Interviewer: The target is MoaE, the molybdenum cofactor biosynthesis protein, possibly only one domain of it. The binder is a nanobody of 113 residues, and both chains are numbered sequentially.
Target sequence: MLVRIQEEPIDYNDLIEKMRNESVGAIVSFLGTVRNTSADIRVSGLEYSSYSEMALRMMGEIAGEAVKRFGITDYAIVHRIGRLGLKEDSVAVCVASPHRREGFRACEFIIDSIKEKVPIWKKDIAENGEEKWRN
Starting nanobody: EVQLVESGGGVVQPGGSLRLSCVASRIIDSLDFAAWYRQTPGNQRDWLATINPRGSTFYADSVKGRFTVSRDNAKNTVYLQMNSLRPEDTALYYCRDLKGGYWGQGTLVTVSS

Folding the sequences together gives this model.
Amino acid sequence: MLVRIQEEPIDYNDLIEKMRNESVGAIVSFLGTVRNTSADIRVSGLEYSSYSEMALRMMGEIAGEAVKRFGITDYAIVHRIGRLGLKEDSVAVCVASPHRREGFRACEFIIDSIKEKVPIWKKDIAENGEEKWRN
Amino acid sequence: EVQLVESGGGVVQPGGSLRLSCVASRIIDSLDFAAWYRQTPGNQRDWLATINPRGSTFYADSVKGRFTVSRDNAKNTVYLQMNSLRPEDTALYYCRDLKGGYWGQGTLVTVSS
């Protein structure tokens, strides 16, 4: 079980491999990736910032709630901070469960809750060089 | 920049209640993630509670169930309702805008018999 904020690229395959065991029948994951548009403008990248200690606590509580609600057996949540270019992974949410239904439900619950509640901000880096913070 | 002003501190007996206010007078933006902290002499500021722009709240274990944070976005104000106050709650209470990192001046709460 892992919750992390980091500047380094996410080692997605490592997260998945660490969840494998004989009781796991499903591994469900979400990758947030940087697109070339944000809020109807074209961007060359994004910059993420966070109030990291608080963000880590909140993500841990969200994951704990997912365990209680859906009965998943393992999770990993990794969010990047700093400047990211197009196509880079900004966030990975991975869950392991006995069956697929609870895995899909938990993964969606975790990422939706993070985006709704957690103090992580993004700044759009427009193709013209203009920078603006967005929620 | 955000200018934050706390008010509502005072002297109260153990078991009593107080409601603190934090008004942001920012011209450009509304208060974003807001948090309450407290500080006793010689110690670091301790985090108590956070509220986001949409009203979602998060509490330290030490105050969960006794303190409630709320907001009125029309007034650009965040509140801390403190119930069942104890002598160890005596401190200078601060509000903070987490996105910008701004602090208020603090309001003193004294809980004594």
How does the starting design sit?

Designer: In the predicted pose, all three CDRs and part of the framework meet the target. In CDR1, D32 hydrogen-bonds to the target's W121, and F33 lies against K117, V118, P119 and W121. In CDR2, T50 meets M58, N52 hydrogen-bonds to the backbone of E116, R54 forms a salt bridge with E116, and F58 covers M54, R57, M58 and E61. In CDR3, R96 hydrogen-bonds to Y51, L98 rests on Y51, and K99 lies along W121. From the framework, Y37 hydrogen-bonds to Y51 and W47 sits over M54 and R57. Everything here is computed, not measured: each effect comes from comparing interface scores that a structure prediction model assigns to the designs.

Interviewer: The first mutant carries K99->F, in CDR3. What does K99 do beforehand?

Designer: Its side chain runs along the target's W121. The mutant ranks far worse than the starting design, which therefore remains the best design so far. The model no longer places F99 with confidence, so no new contacts can be read. F could in principle stack on a tryptophan, so the loss may reflect the missing positive charge, but the contacts don't settle it.

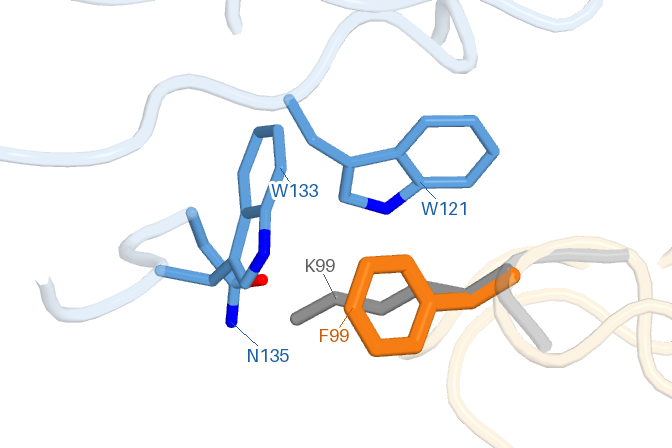
Close-up of K99->F with the target's W121, W133 and N135 in blue, the old side chain in gray and the new one in orange. Here and below, any dashes link polar atoms that lie close in one sampled model; the text goes by what most predictions agree on, which may be fewer bonds.

Interviewer: Next is R96->W, also in CDR3 and also made on the starting design. What is at stake there?

Designer: R96 hydrogen-bonds to the target's Y51. The substitution is predicted to diminish binding severely, and the starting design stays in place. W96 has no dependable position in the model. A likely reason is that W replaces a charged, strongly polar side chain with a bulky, mostly hydrophobic one.

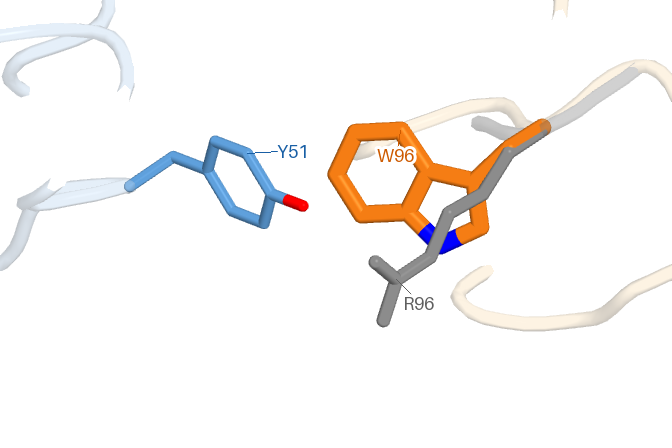
Close-up of R96->W beside the target's Y51.

Interviewer: Now S56->Y in CDR2. Does S56 do much?

Designer: Very little; it only grazes the target's K117. The mutant scores above the starting design and becomes the best design so far, so Y56 is carried forward. Y56 now lies against K117. Elsewhere, L98 gains M54 while T50 gives up M58. The probable benefit is size: an aromatic ring covers more of K117 than a small serine can.

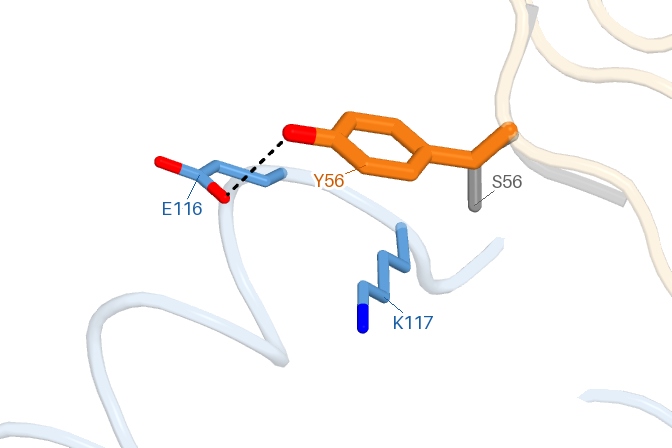
Close-up of S56->Y near the target's E116 and K117.

Interviewer: With Y56 in place, the next mutant has two substitutions in CDR2, N52->K and Y56->K. What do those residues touch?

Designer: N52 hydrogen-bonds to the backbone of the target's E116, and Y56 covers K117. The double mutant scores far below the best design so far and is dropped. Neither lysine is placed confidently. Putting positive charge at 56, close to the positive K117, plausibly hurts, but the pair can't show how much each substitution costs.

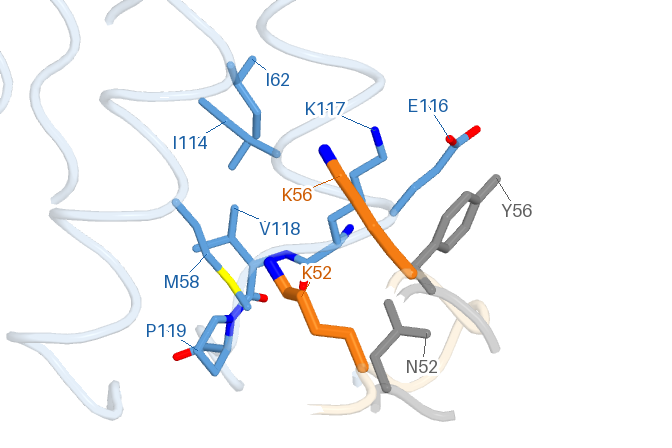
Close-up of N52->K and Y56->K with the target's M58, I62, I114, E116, K117, V118 and P119.

Interviewer: Then F58->L, still in CDR2. What does F58 hold?

Designer: It rests on the target's R57, M58 and E61. The mutant ranks worse, a plain loss rather than a collapse, and F58 stays. L58 still reaches the same three residues, and the binder's F33 even picks up M58, but L98 loses M54. Leucine is hydrophobic yet has no aromatic ring, so it probably covers this patch less fully.

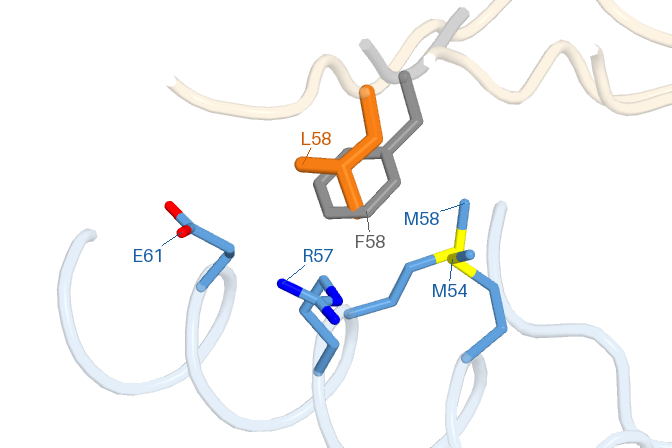
Close-up of F58->L with the target's M54, R57, M58 and E61.

Interviewer: And F58->V at the same position?

Designer: The starting contacts are the same: R57, M58 and E61. This one also ranks worse than the best design so far, which is unchanged. V58 keeps M58 and E61 but no longer meets R57, and L98 again loses M54. Valine is smaller still, which fits the idea that this spot rewards a large side chain.

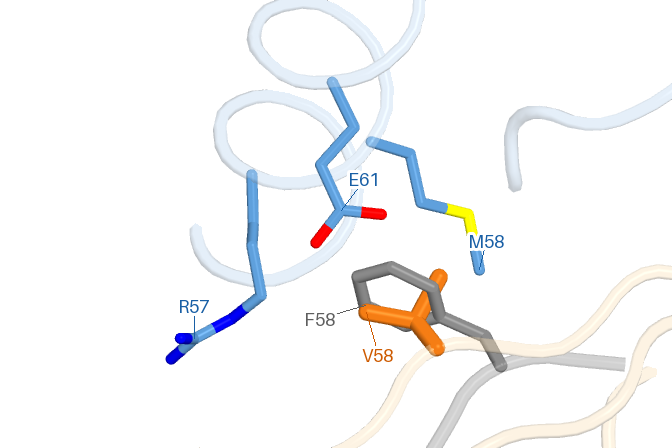
Close-up of F58->V with the target's R57, M58 and E61.

Interviewer: The next mutant combines N52->F with Y56->S, which restores the original serine. What is being exchanged?

Designer: The N52 hydrogen bond to the backbone of E116, and the cover Y56 gives K117. Predicted binding drops steeply, and both substitutions are discarded. The model finds no reliable placement for either new side chain. S56 is already present in the starting design, which ranks much better than this, so F52 is the likelier source of most of the damage; its side chain cannot hydrogen-bond.

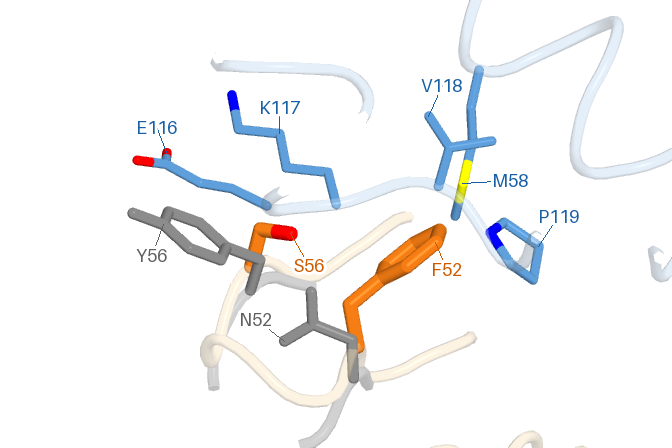
Close-up of N52->F and Y56->S with the target's M58, E116, K117, V118 and P119.

Interviewer: Over to CDR1, with F33->L. What surrounds F33?

Designer: The target's K117, V118, P119 and W121. The mutant is predicted to bind far less well, so F33 remains. L33 has no confident position to interpret. Leucine keeps the hydrophobicity but not the aromatic ring, which suggests that greasiness alone isn't enough here.

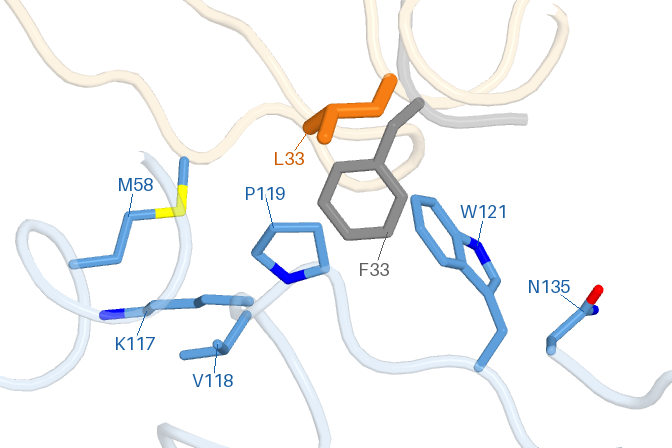
Close-up of F33->L with the target's M58, K117, V118, P119, W121 and N135.

Interviewer: Back to CDR2 for N52->W, this time alone.

Designer: Again the residue at issue hydrogen-bonds to the backbone of the target's E116. The mutant ranks far worse, and the best design so far keeps N52. W52 can't be placed with any certainty. As a single substitution, it shows that position 52 is sensitive by itself, probably because a large, mostly hydrophobic side chain is a poor stand-in for a small polar one.

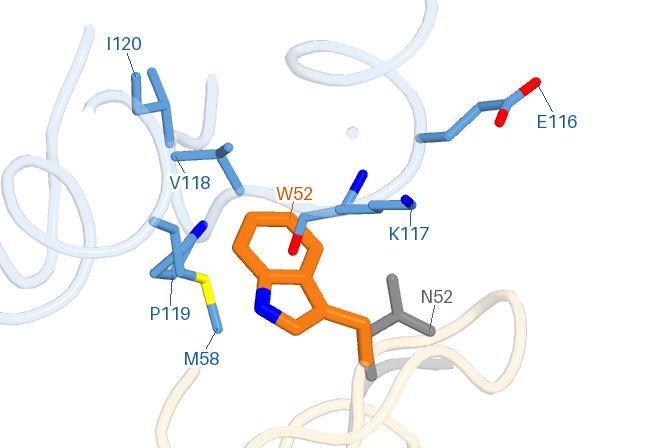
Close-up of N52->W with the target's M58, E116, K117, V118, P119 and I120.

Interviewer: What about F33->D in CDR1?

Designer: F33 is still lying against K117, V118, P119 and W121. The substitution sends the score far below that of the best design so far, and it is not kept. D33 gets no trustworthy pose. A charged, polar group is a poor match for V118, P119 and W121, and being near the positive K117 evidently doesn't make up for it.

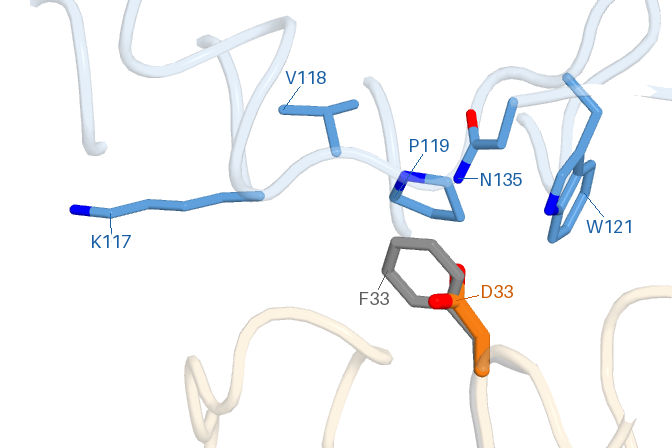
Close-up of F33->D with the target's K117, V118, P119, W121 and N135.

Interviewer: Now a pair, R54->Y in CDR2 and Y59->H close by. What do they contact?

Designer: In the best design so far, R54 only brushes the target's E116, and Y59 has no steady contact with the target. Even so, the double mutant ranks far worse and goes no further. Y54 also just brushes E116, and H59 touches nothing steadily. The contacts don't explain so large a drop, and the two substitutions can't be told apart.

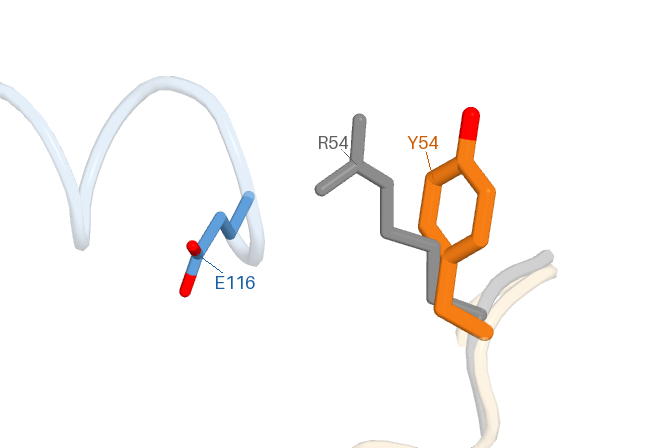
Close-up of R54->Y beside the target's E116.

Interviewer: Another CDR2 pair: Y56->D and F58->N.

Designer: Y56 covers the target's K117, while F58 rests on R57, M58 and E61. Together the substitutions are predicted to diminish binding drastically, so Y56 and F58 both stay. Neither replacement is modelled with confidence. The mutant gives up two aromatic side chains for small polar ones, which probably strips cover from the patch, though the shares of blame remain unknown.

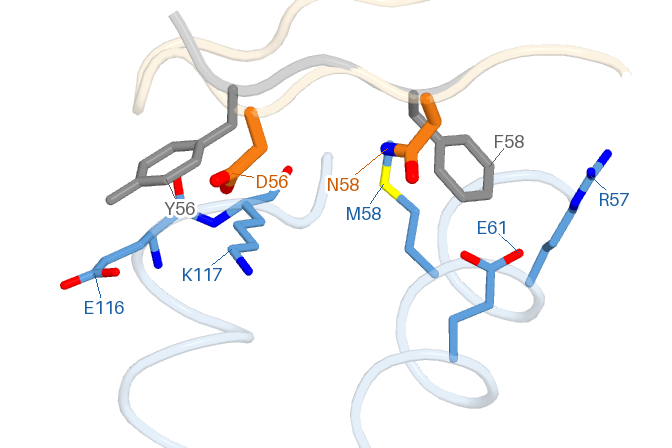
Close-up of Y56->D and F58->N with the target's R57, M58, E61, E116 and K117.

Interviewer: Y56->F removes only a hydroxyl. How does that go?

Designer: Y56 begins by resting on K117. The mutant ranks level with the best design so far, so Y56 is retained. F56 lies against K117 and also meets E116. It seems the aromatic ring matters here and the hydroxyl adds little.

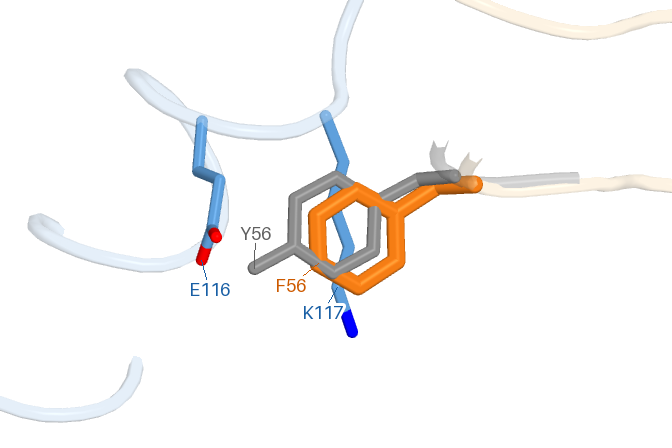
Close-up of Y56->F with the target's E116 and K117.

Interviewer: In CDR3, G100->F. Does G100 touch the target?

Designer: Not steadily. The mutant ranks better and becomes the best design so far, now carrying Y56 and F100. F100 makes only a light contact with the target's W133. Two aromatic side chains are natural neighbors, but so slight a touch may not account for the whole gain.

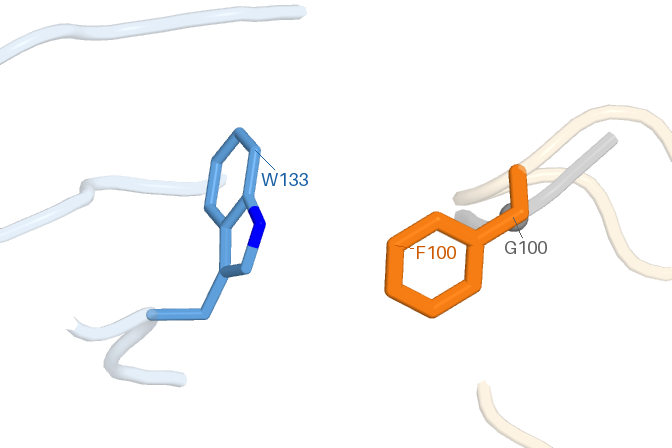
Close-up of G100->F beside the target's W133.

Interviewer: Next, T50->L in CDR2 together with R96->K in CDR3.

Designer: T50 sits against the target's M54, and R96 hydrogen-bonds to Y51. The pair scores above the best design so far and replaces it, so L50 and K96 are both carried forward. L50 reaches M58 as well as M54, while K96 keeps the hydrogen bond to Y51. Leucine's larger hydrophobic side chain plausibly suits two methionines, but the pair doesn't prove which substitution helps.

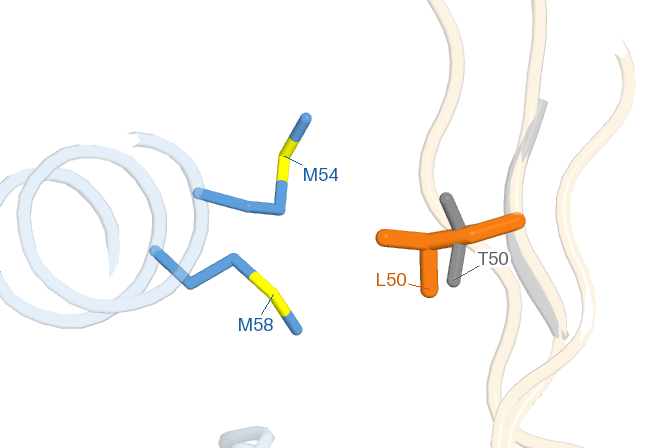
Close-up of T50->L with the target's M54 and M58.

Interviewer: And D32->L in CDR1 with R54->D in CDR2?

Designer: D32 hydrogen-bonds to the target's W121 and lies against it; R54 lightly touches K115 and E116. This mutant ranks far worse, leaving the best design so far intact. Neither new side chain has a confident pose. L32 can't offer a side-chain hydrogen bond, and D54 brings negative charge near E116; either could contribute, and the pair doesn't separate them.

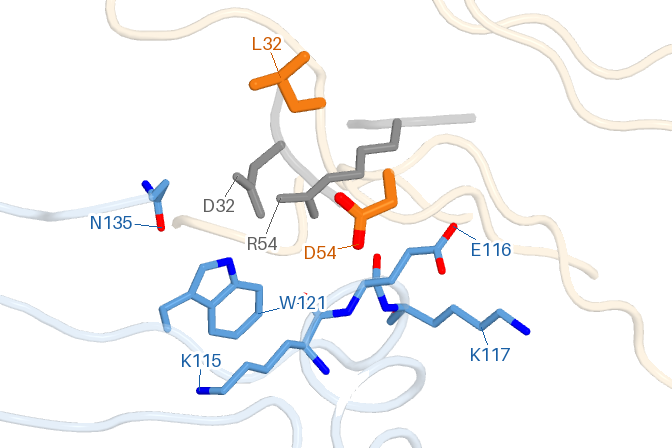
Close-up of D32->L and R54->D with the target's K115, E116, K117, W121 and N135.

Interviewer: Which design finishes on top?

Designer: The one carrying S56->Y, G100->F, T50->L and R96->K. It ranks far better than the starting design, and its predicted interface is confident.
Final nanobody: EVQLVESGGGVVQPGGSLRLSCVASRIIDSLDFAAWYRQTPGNQRDWLALINPRGYTFYADSVKGRFTVSRDNAKNTVYLQMNSLRPEDTALYYCKDLKFGYWGQGTLVTVSS

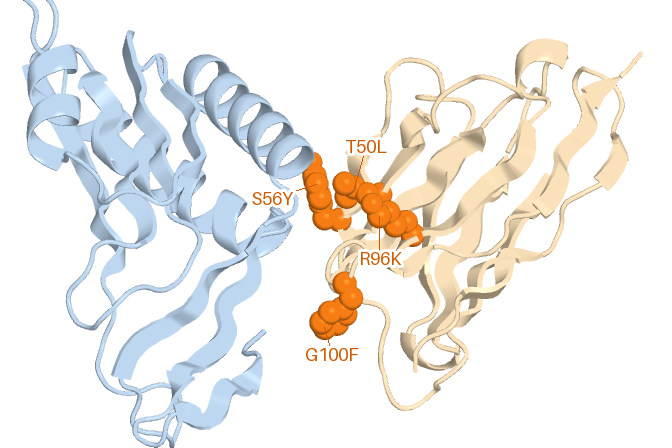
The whole final complex, with the target in pale blue, the binder in pale orange, and the side chains that differ from the start as orange spheres.

Interviewer: So what does this target want from a binder?

Designer: The predictions favor aromatic side chains at three places. F33 covers K117, V118, P119 and W121, and neither L nor D replaces it. F58 spans M54, R57, M58 and E61, where L and V are weaker. At 56, Y and F do equally well over K117, and both outrank the original S. F100 also helps, beside W133, though its contact is light.

Position 52 favors N, with its hydrogen bond to the backbone of E116; W fails alone, and K and F fail in pairs. Position 96 favors a basic residue that can hydrogen-bond to Y51: R and K both manage it, W doesn't. K99 is best left as it is; in the final design it meets W121 and W133 and hydrogen-bonds to N135. L50 looks suited to M54 and M58, though it arrives together with K96.

What to avoid is trading these aromatics for small or polar groups, or putting bulk at 52. D32 and R54 look worth keeping, but they are changed only in pairs, so that advice is tentative. Whether any of these designs truly binds remains unknown.